Tuning an antibody against the copper chaperone PCu(A)C

Our target was PCu(A)C, a copper chaperone from Rheinheimera. The site lay across several strands rich in methionine and histidine, flanked by loops bearing positively charged side chains.

The target sequence was: MRRFIFITAFVASFQSMATDIEIINATVRQPLPERTVSAGYFSIINTSSQAANLVAASSPWFEKVELHQHSYVDGMMRMEHVDGIVVAPNQTVHLQPGGLHLMLFTPKQPLQLDQRVPIELVFENGQKISVAAVVTKIPKQ

The binder was an antibody Fv, which started as: VH: QVQLQQWGAGLLKPSETLSLTCAVYGGPFKYYVWSWIRQPPGKGLEWIGEILLKDDINYNPSLKSRVTMSVDTSKNQFSLKVSSVTAADTAVYFCARKVFGMDMIDVWGKGTTVTVSS VL: QSVLTQPPSASGTPGQRVSISCSGSSSNIGGGGVWWYQQLPGTAPKLLIFSNNKRPSGVPDRFSGSKSGTSASLAISGLRSEDEADYYCAAWDIDLDVYVFGTGTKVTVL

This is the structural model for those sequences.
Amino acid sequence: MRRFIFITAFVASFQSMATDIEIINATVRQPLPERTVSAGYFSIINTSSQAANLVAASSPWFEKVELHQHSYVDGMMRMEHVDGIVVAPNQTVHLQPGGLHLMLFTPKQPLQLDQRVPIELVFENGQKISVAAVVTKIPKQ
Amino acid sequence: QVQLQQWGAGLLKPSETLSLTCAVYGGPFKYYVWSWIRQPPGKGLEWIGEILLKDDINYNPSLKSRVTMSVDTSKNQFSLKVSSVTAADTAVYFCARKVFGMDMIDVWGKGTTVTVSS
Amino acid sequence: QSVLTQPPSASGTPGQRVSISCSGSSSNIGGGGVWWYQQLPGTAPKLLIFSNNKRPSGVPDRFSGSKSGTSASLAISGLRSEDEADYYCAAWDIDLDVYVFGTGTKVTVL
């Protein structure tokens, strides 16, 4: 009688840093020399049963980052600071030209195309998500 | 409703400095790109430059050596100076609002006719 | 410096369709959006089309825009006498960091 000893390899599963919030397609428009303001774009995917509210953003490569939107009000295009971006359960919100976006103020260094800008996103519930935004000349739709 | 009112001297001699001011009414001043555009008689539009905040200024390279733009946030005003004018600077000068991130000019002043004597 | 090229003139009779071309480069039209401005005689320009094909509030739907590659087009369908004006395309040039206007097209209603 040959007994085969099965060695069960215990694979330690690293718990995913994945949350119910996913950030995709993050970009920063290249600030040319002498320019002090740029724009950032990404999509927020909420797969949870609870609303999420993005309330702040920062980057160590910029002095300040703000949440903004474009909207039509009274037949005029407005650009306004916003206190938060709400993403309903099971919905996606796009930050894109002509809508919601980041304003990035005063780059601390020149930025090269295809460079990855670290951006920290802070949600109302205290959750923080770090993303790497690709520097582009023109955000693609 | 946002309106732009502009003023400045309309008749100059060669070598003088053109100085124009534009005041913004009926809307916010902060976070918009304030622009100057000129149109010589019978010709097309030429972008002179733009200012966002006091320290984000961009000039047309062809004019950069002679142009200064500034803002006065306490008065919701922005200004253009063009030094050492010649007859080639004769034009209608428009102030305008550009929406940051969209590169659209959605509000225009009525224009100021500037004539530089020959 | 970069220039967007337009035909100097275009004409039609009332009710006709008129199209205006705008030709640029990869650093301006090819890399971004196109804007259109209408300038009635003796007035300041006004925004007519933004982001290639979108109309501001109050612009009739007989005005339409399109973009392909490094070129753009403005179309006026159902031409009316009040459409007699100069039309300018514009784009941001990302290499020169400037706002570039087209050469302008005078539309005449016959």

Residues are numbered sequentially along each chain, not by an antibody scheme. Binder residues carry the label VH or VL, and unlabelled residues belong to the target. All structures were modelled, and every effect on binding was estimated from them without experimental testing.

At the outset, VH Tyr31 lay against His68, Met103 and Phe105, while VH Phe100 covered Val37, Ala39, Met79 and Met103. Nearby, VH Glu50, VH Asp56 and VL Asp97 formed salt bridges with Arg35. Each mutant was built on the best design so far, the current lead, and compared with it.

Mutant 1. We began with VL asparagine 28 to isoleucine, in CDR-L1, where the asparagine had no lasting contact with the target. Predicted affinity increased, and this became the current lead. The isoleucine made no lasting contact either, so the interface offered no explanation for the gain.

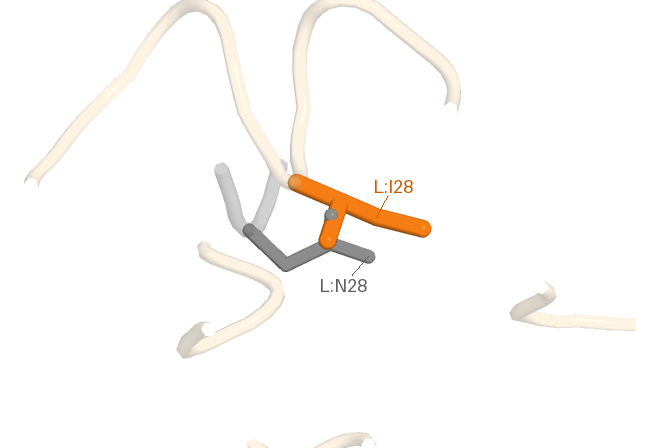
VL asparagine 28 to isoleucine, with the old side chain gray and the new one orange; target residues, blue in close-ups, were too distant to draw. Throughout, dashed lines are the polar contacts of just the one model drawn; the description keeps to bonds found in a majority of the models.

Mutant 2. In CDR-H2, the swap was VH aspartate 56 to isoleucine. The aspartate had formed a salt bridge with Arg35 and hydrogen bonds to the backbone of Thr36 and Val37. Computed binding went down sharply. The antibody could no longer be placed reliably on the target, probably because a hydrocarbon side chain could supply neither the charge nor the hydrogen bonds.

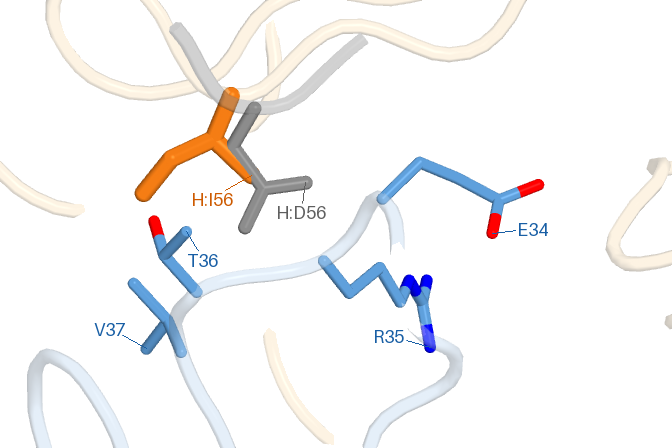
VH aspartate 56 to isoleucine, beside Glu34, Arg35, Thr36 and Val37.

Mutant 3. Next came VH glycine 101 to threonine, in CDR-H3, where the glycine had only grazed Arg29, Tyr41 and Pro97. The swap was predicted to improve binding and was carried forward. The threonine hydrogen-bonded to His70, and the backbone of VH Phe100 gained a hydrogen bond to Arg29, although VH Tyr32 lost some contacts. A small polar side chain apparently put spare room to use.

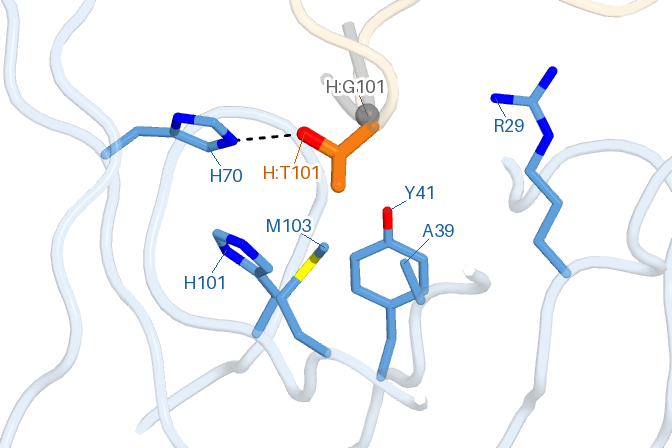
VH glycine 101 to threonine, among target residues including Arg29, Tyr41 and His70.

Mutant 4. VH isoleucine 57 to lysine altered a CDR-H2 residue with no regular partner on the target. Predicted affinity decreased, so the isoleucine stayed. The lysine merely brushed Glu34 and Arg35, while its neighbour VH Asp56 lost contacts with Thr36 and gained one with Val37. A positive charge near Arg35 may have been unwelcome.

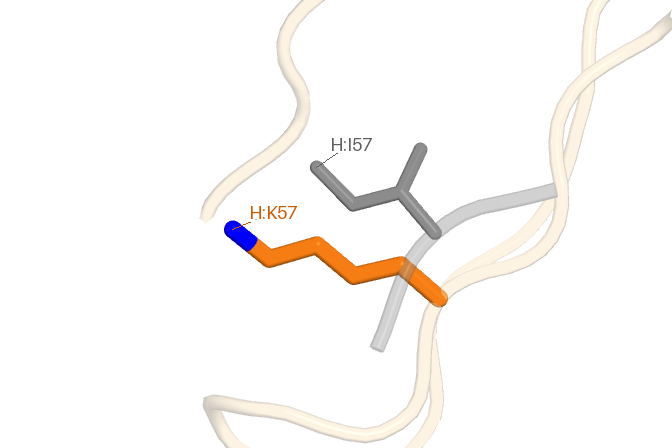
VH isoleucine 57 to lysine, with no target residue near enough to draw.

Mutant 5. Over in CDR-L3, VL isoleucine 94 to glutamate replaced a side chain that had rested on Ile138. Computed binding was essentially unchanged, and the current lead stood. The glutamate lay against Lys137 and hydrogen-bonded to it through its own backbone, so one contact seemed to have been traded for another.

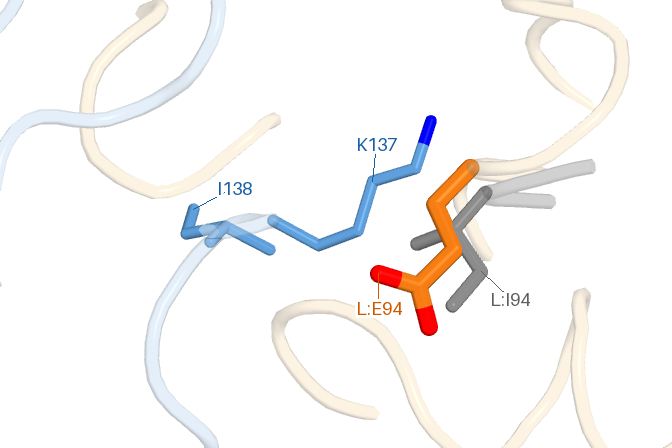
VL isoleucine 94 to glutamate, beside Lys137 and Ile138.

Mutant 6. The swap here was VL serine 51 to aspartate, in CDR-L2, where the serine had just reached Gln141. Predicted affinity stayed about level, and the swap was not kept. The aspartate found no stable partner, suggesting that little was at stake at this edge of the site.

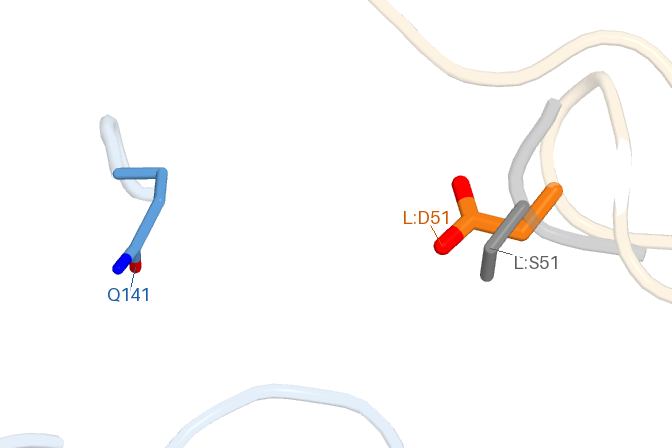
VL serine 51 to aspartate, near Gln141.

Mutant 7. VL serine 51 to isoleucine put a hydrophobic group at that same glancing contact with Gln141. Computed binding hardly moved, leaving the current lead in place. The isoleucine also only skimmed Gln141, and probably buried too little surface to matter.

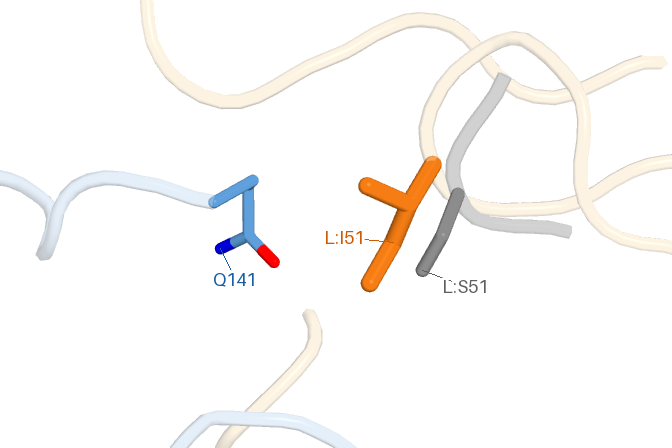
VL serine 51 to isoleucine, near Gln141.

Mutant 8. VH aspartate 56 to serine shortened the residue that, in the current lead, paired with Arg35 and hydrogen-bonded to Thr36. This was predicted to impair binding and was set aside. The serine still touched Arg35 and bonded to the Thr36 backbone, but the salt bridge was gone. New polar contacts elsewhere, including one from VH Asp55 to Thr36, apparently fell short of replacing it.

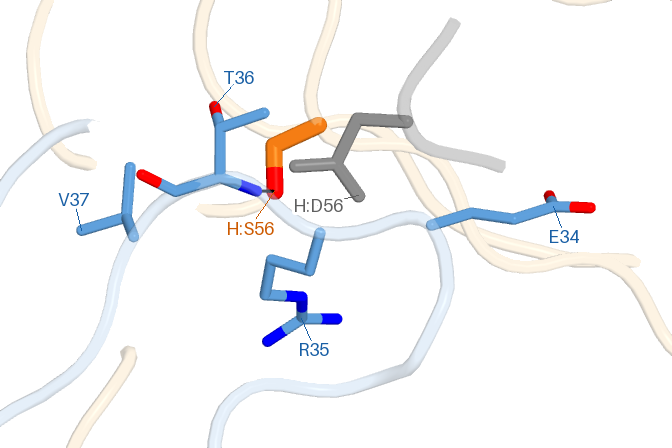
VH aspartate 56 to serine, beside Glu34, Arg35, Thr36 and Val37.

Mutant 9. Near the end of CDR-H3 came VH aspartate 106 to isoleucine. The aspartate had hydrogen-bonded to the backbone of Met77. Predicted affinity decreased steeply, and the swap was dropped. The isoleucine made only faint contact with Met77, and its inability to form that side-chain hydrogen bond was the likely cost.

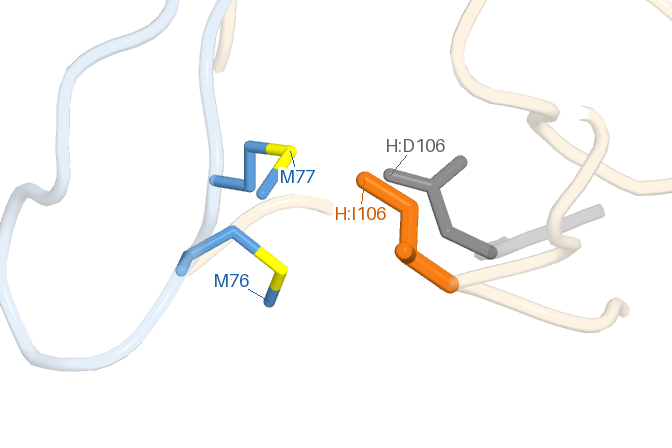
VH aspartate 106 to isoleucine, beside Met76 and Met77.

Mutant 10. Three swaps came together: VH tyrosine 31 to aspartate, VH valine 99 to lysine and VL serine 51 to tyrosine. The old tyrosine, in CDR-H1, had covered His68, Met79 and Phe105; the valine, in CDR-H3, had met Met77; and the serine had grazed Gln141. Computed binding went far down, and none was retained. The model gave no dependable arrangement of the complex. Putting charges against largely nonpolar surface was a plausible cause, though no single swap could be blamed.

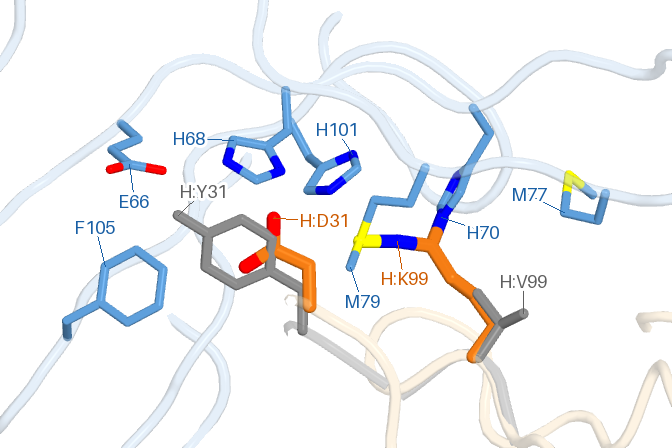
VH tyrosine 31 to aspartate and VH valine 99 to lysine, with target residues including His68, Met77, Met79 and Phe105.

Mutant 11. This combined VH aspartate 56 to serine, VH threonine 101 to glycine and VL isoleucine 94 to tyrosine. The aspartate had held Arg35 and Thr36, the threonine His70, and the isoleucine Ile138. Predicted affinity decreased, and the current lead remained. The tyrosine spread over Lys137, Ile138 and Pro139, but the VH swaps gave up a salt bridge to Arg35 and the hydrogen bond to His70. Since serine and glycine had each fared worse separately, those losses probably drove the result.

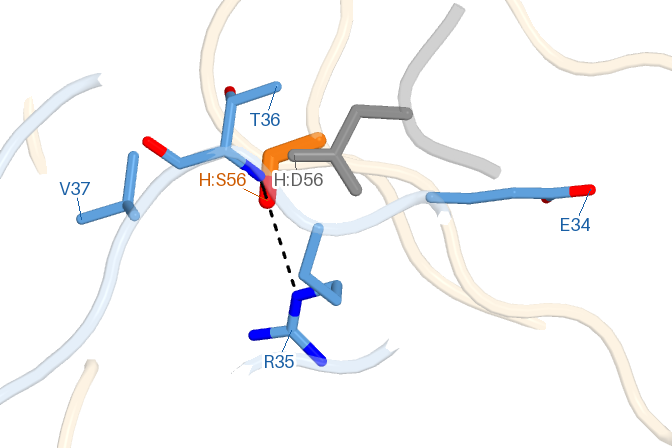
VH aspartate 56 to serine, shown with Arg35, Thr36 and Val37.

Mutant 12. Another set joined VH leucine 53 to glycine, in CDR-H2, with VL serine 51 to threonine and VL isoleucine 94 to valine. The old residues had touched Thr36, Gln141 (faintly) and Ile138, respectively. There was little change in computed binding, and the set was not adopted. The valine still reached Ile138, while the glycine and threonine had no persistent contacts, suggesting that the lost ones had contributed little.

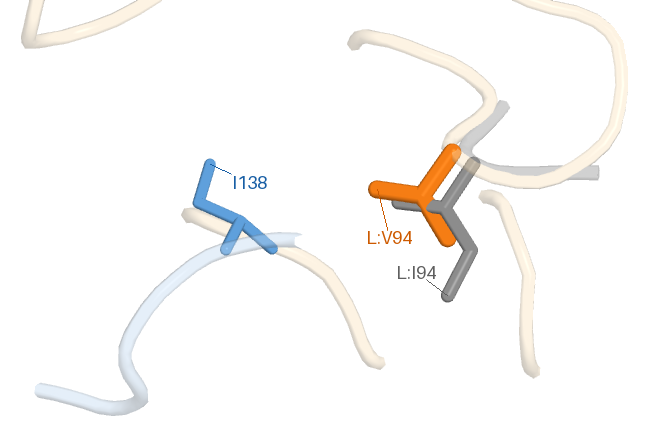
VL isoleucine 94 to valine, beside Ile138.

Mutant 13. VH aspartate 56 to tyrosine placed an aromatic ring where the carboxylate had engaged Arg35 and Thr36. It was predicted to impair binding severely, and the aspartate stayed. No trustworthy binding position emerged. The ring lacked the charge and was probably too bulky for a spot where the small, polar serine had cost less.

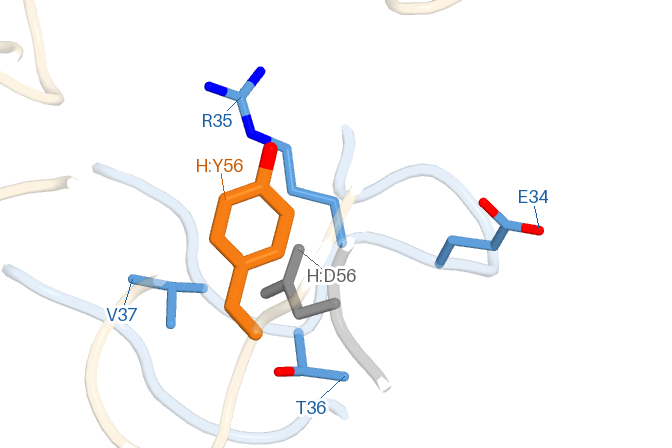
VH aspartate 56 to tyrosine, beside Glu34, Arg35, Thr36 and Val37.

Mutant 14. Here the swaps were VH asparagine 58 to alanine, in CDR-H2, VH valine 99 to isoleucine and VL isoleucine 94 to glutamate. The old residues had leaned on Leu32, Met77 and Ile138, respectively. Computed binding went up, and all three entered the current lead. The alanine sat against Arg35, the new isoleucine reached His70 as well as Met77, and the glutamate lay along Lys137 and Ile138, bonding to the latter's backbone. Fuller packing may have helped. The glutamate alone had made little difference, but neither VH swap was tested separately, so the credit belonged to the combination.

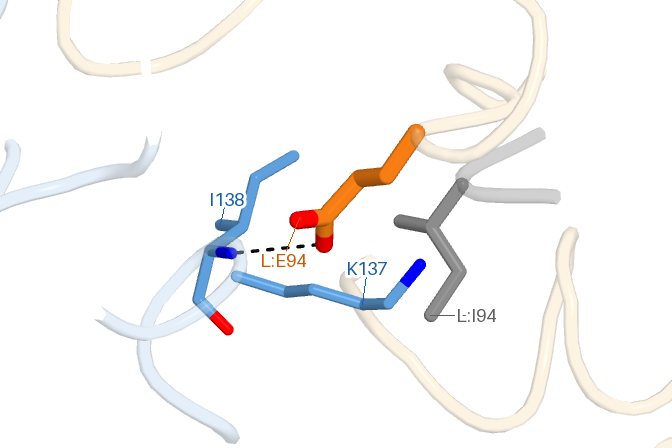
VL isoleucine 94 to glutamate, shown with Lys137 and Ile138.

Mutant 15. At the base of CDR-H3, VH arginine 97 to tryptophan replaced a residue that had hydrogen-bonded to the Met77 backbone. A large decrease in predicted affinity followed, so the arginine was kept. The tryptophan scarcely met Met77, and VH Tyr31 lost its contact with Met103. The rigid ring presumably could not reproduce the long polar reach of arginine.

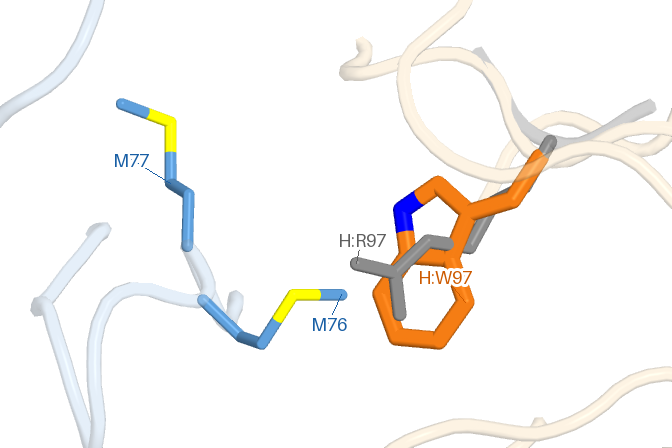
VH arginine 97 to tryptophan, beside Met76 and Met77.

Mutant 16. VH glutamate 50 to tyrosine changed a CDR-H2 residue that had formed a salt bridge with Arg35. Computed binding went down markedly, and the swap was discarded. The tyrosine made only marginal contact with Arg35. Its bulky ring may have fitted poorly, although this mutant alone could not separate added size from lost charge.

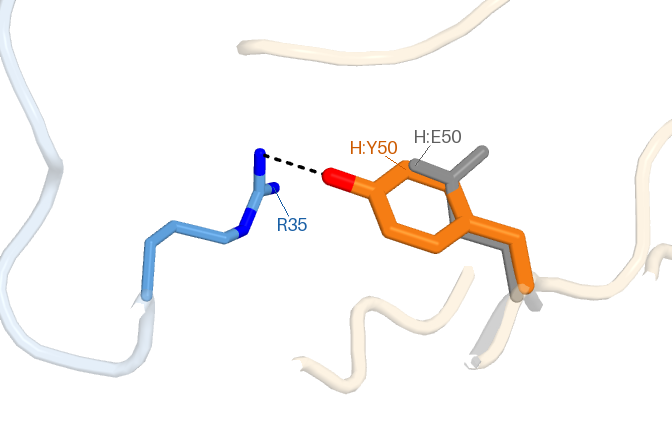
VH glutamate 50 to tyrosine, beside Arg35.

Mutant 17. VH glutamate 50 to glycine removed that same partner of Arg35 and left no side chain. Predicted affinity remained much the same, and the current lead was unchanged. The glycine made no sustained contact with the target. This salt bridge therefore seemed dispensable, pointing to bulk as the tyrosine's problem.

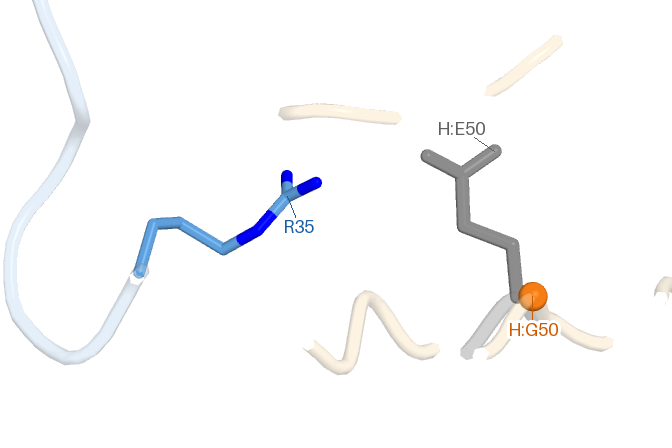
VH glutamate 50 to glycine, beside Arg35.

The best design overall was mutant 14, with a large increase in predicted affinity over the start and a confidently modelled interface. It carried VH asparagine 58 to alanine, VH valine 99 to isoleucine, VH glycine 101 to threonine, VL asparagine 28 to isoleucine and VL isoleucine 94 to glutamate.

Its sequence was: VH: QVQLQQWGAGLLKPSETLSLTCAVYGGPFKYYVWSWIRQPPGKGLEWIGEILLKDDIAYNPSLKSRVTMSVDTSKNQFSLKVSSVTAADTAVYFCARKIFTMDMIDVWGKGTTVTVSS VL: QSVLTQPPSASGTPGQRVSISCSGSSSIIGGGGVWWYQQLPGTAPKLLIFSNNKRPSGVPDRFSGSKSGTSASLAISGLRSEDEADYYCAAWDEDLDVYVFGTGTKVTVL

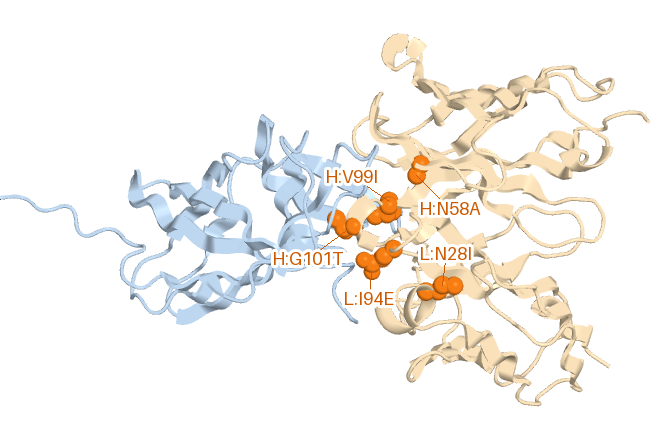
The whole final complex, with the target pale blue, the binder pale orange and the side chains that differed from the start as orange spheres.

So what did this target want from a binder? The predictions favored polar anchors in two places: aspartate at VH 56, facing Arg35 and Thr36, and VH Arg97 and VH Asp106 by the backbone of Met77. They also favored a small hydrogen-bonding residue, threonine at VH 101, beside His70. Over the strands, the best model used aromatic and aliphatic side chains, VH Tyr31, VH Phe100 and VH Ile99, although their individual shares were never isolated.

VL 51 and VL 94 tolerated varied chemistry, and isoleucine was favored at VL 28 for no visible reason. The predictions argued against replacing the polar anchors with hydrophobic or aromatic residues, against a bulky ring at VH 50 or lysine at VH 57, and, more tentatively, against charges on the nonpolar patch. Even salt bridges to the same arginine differed in worth: computed binding survived the loss of the one from VH Glu50, but went down with every replacement tried for VH Asp56.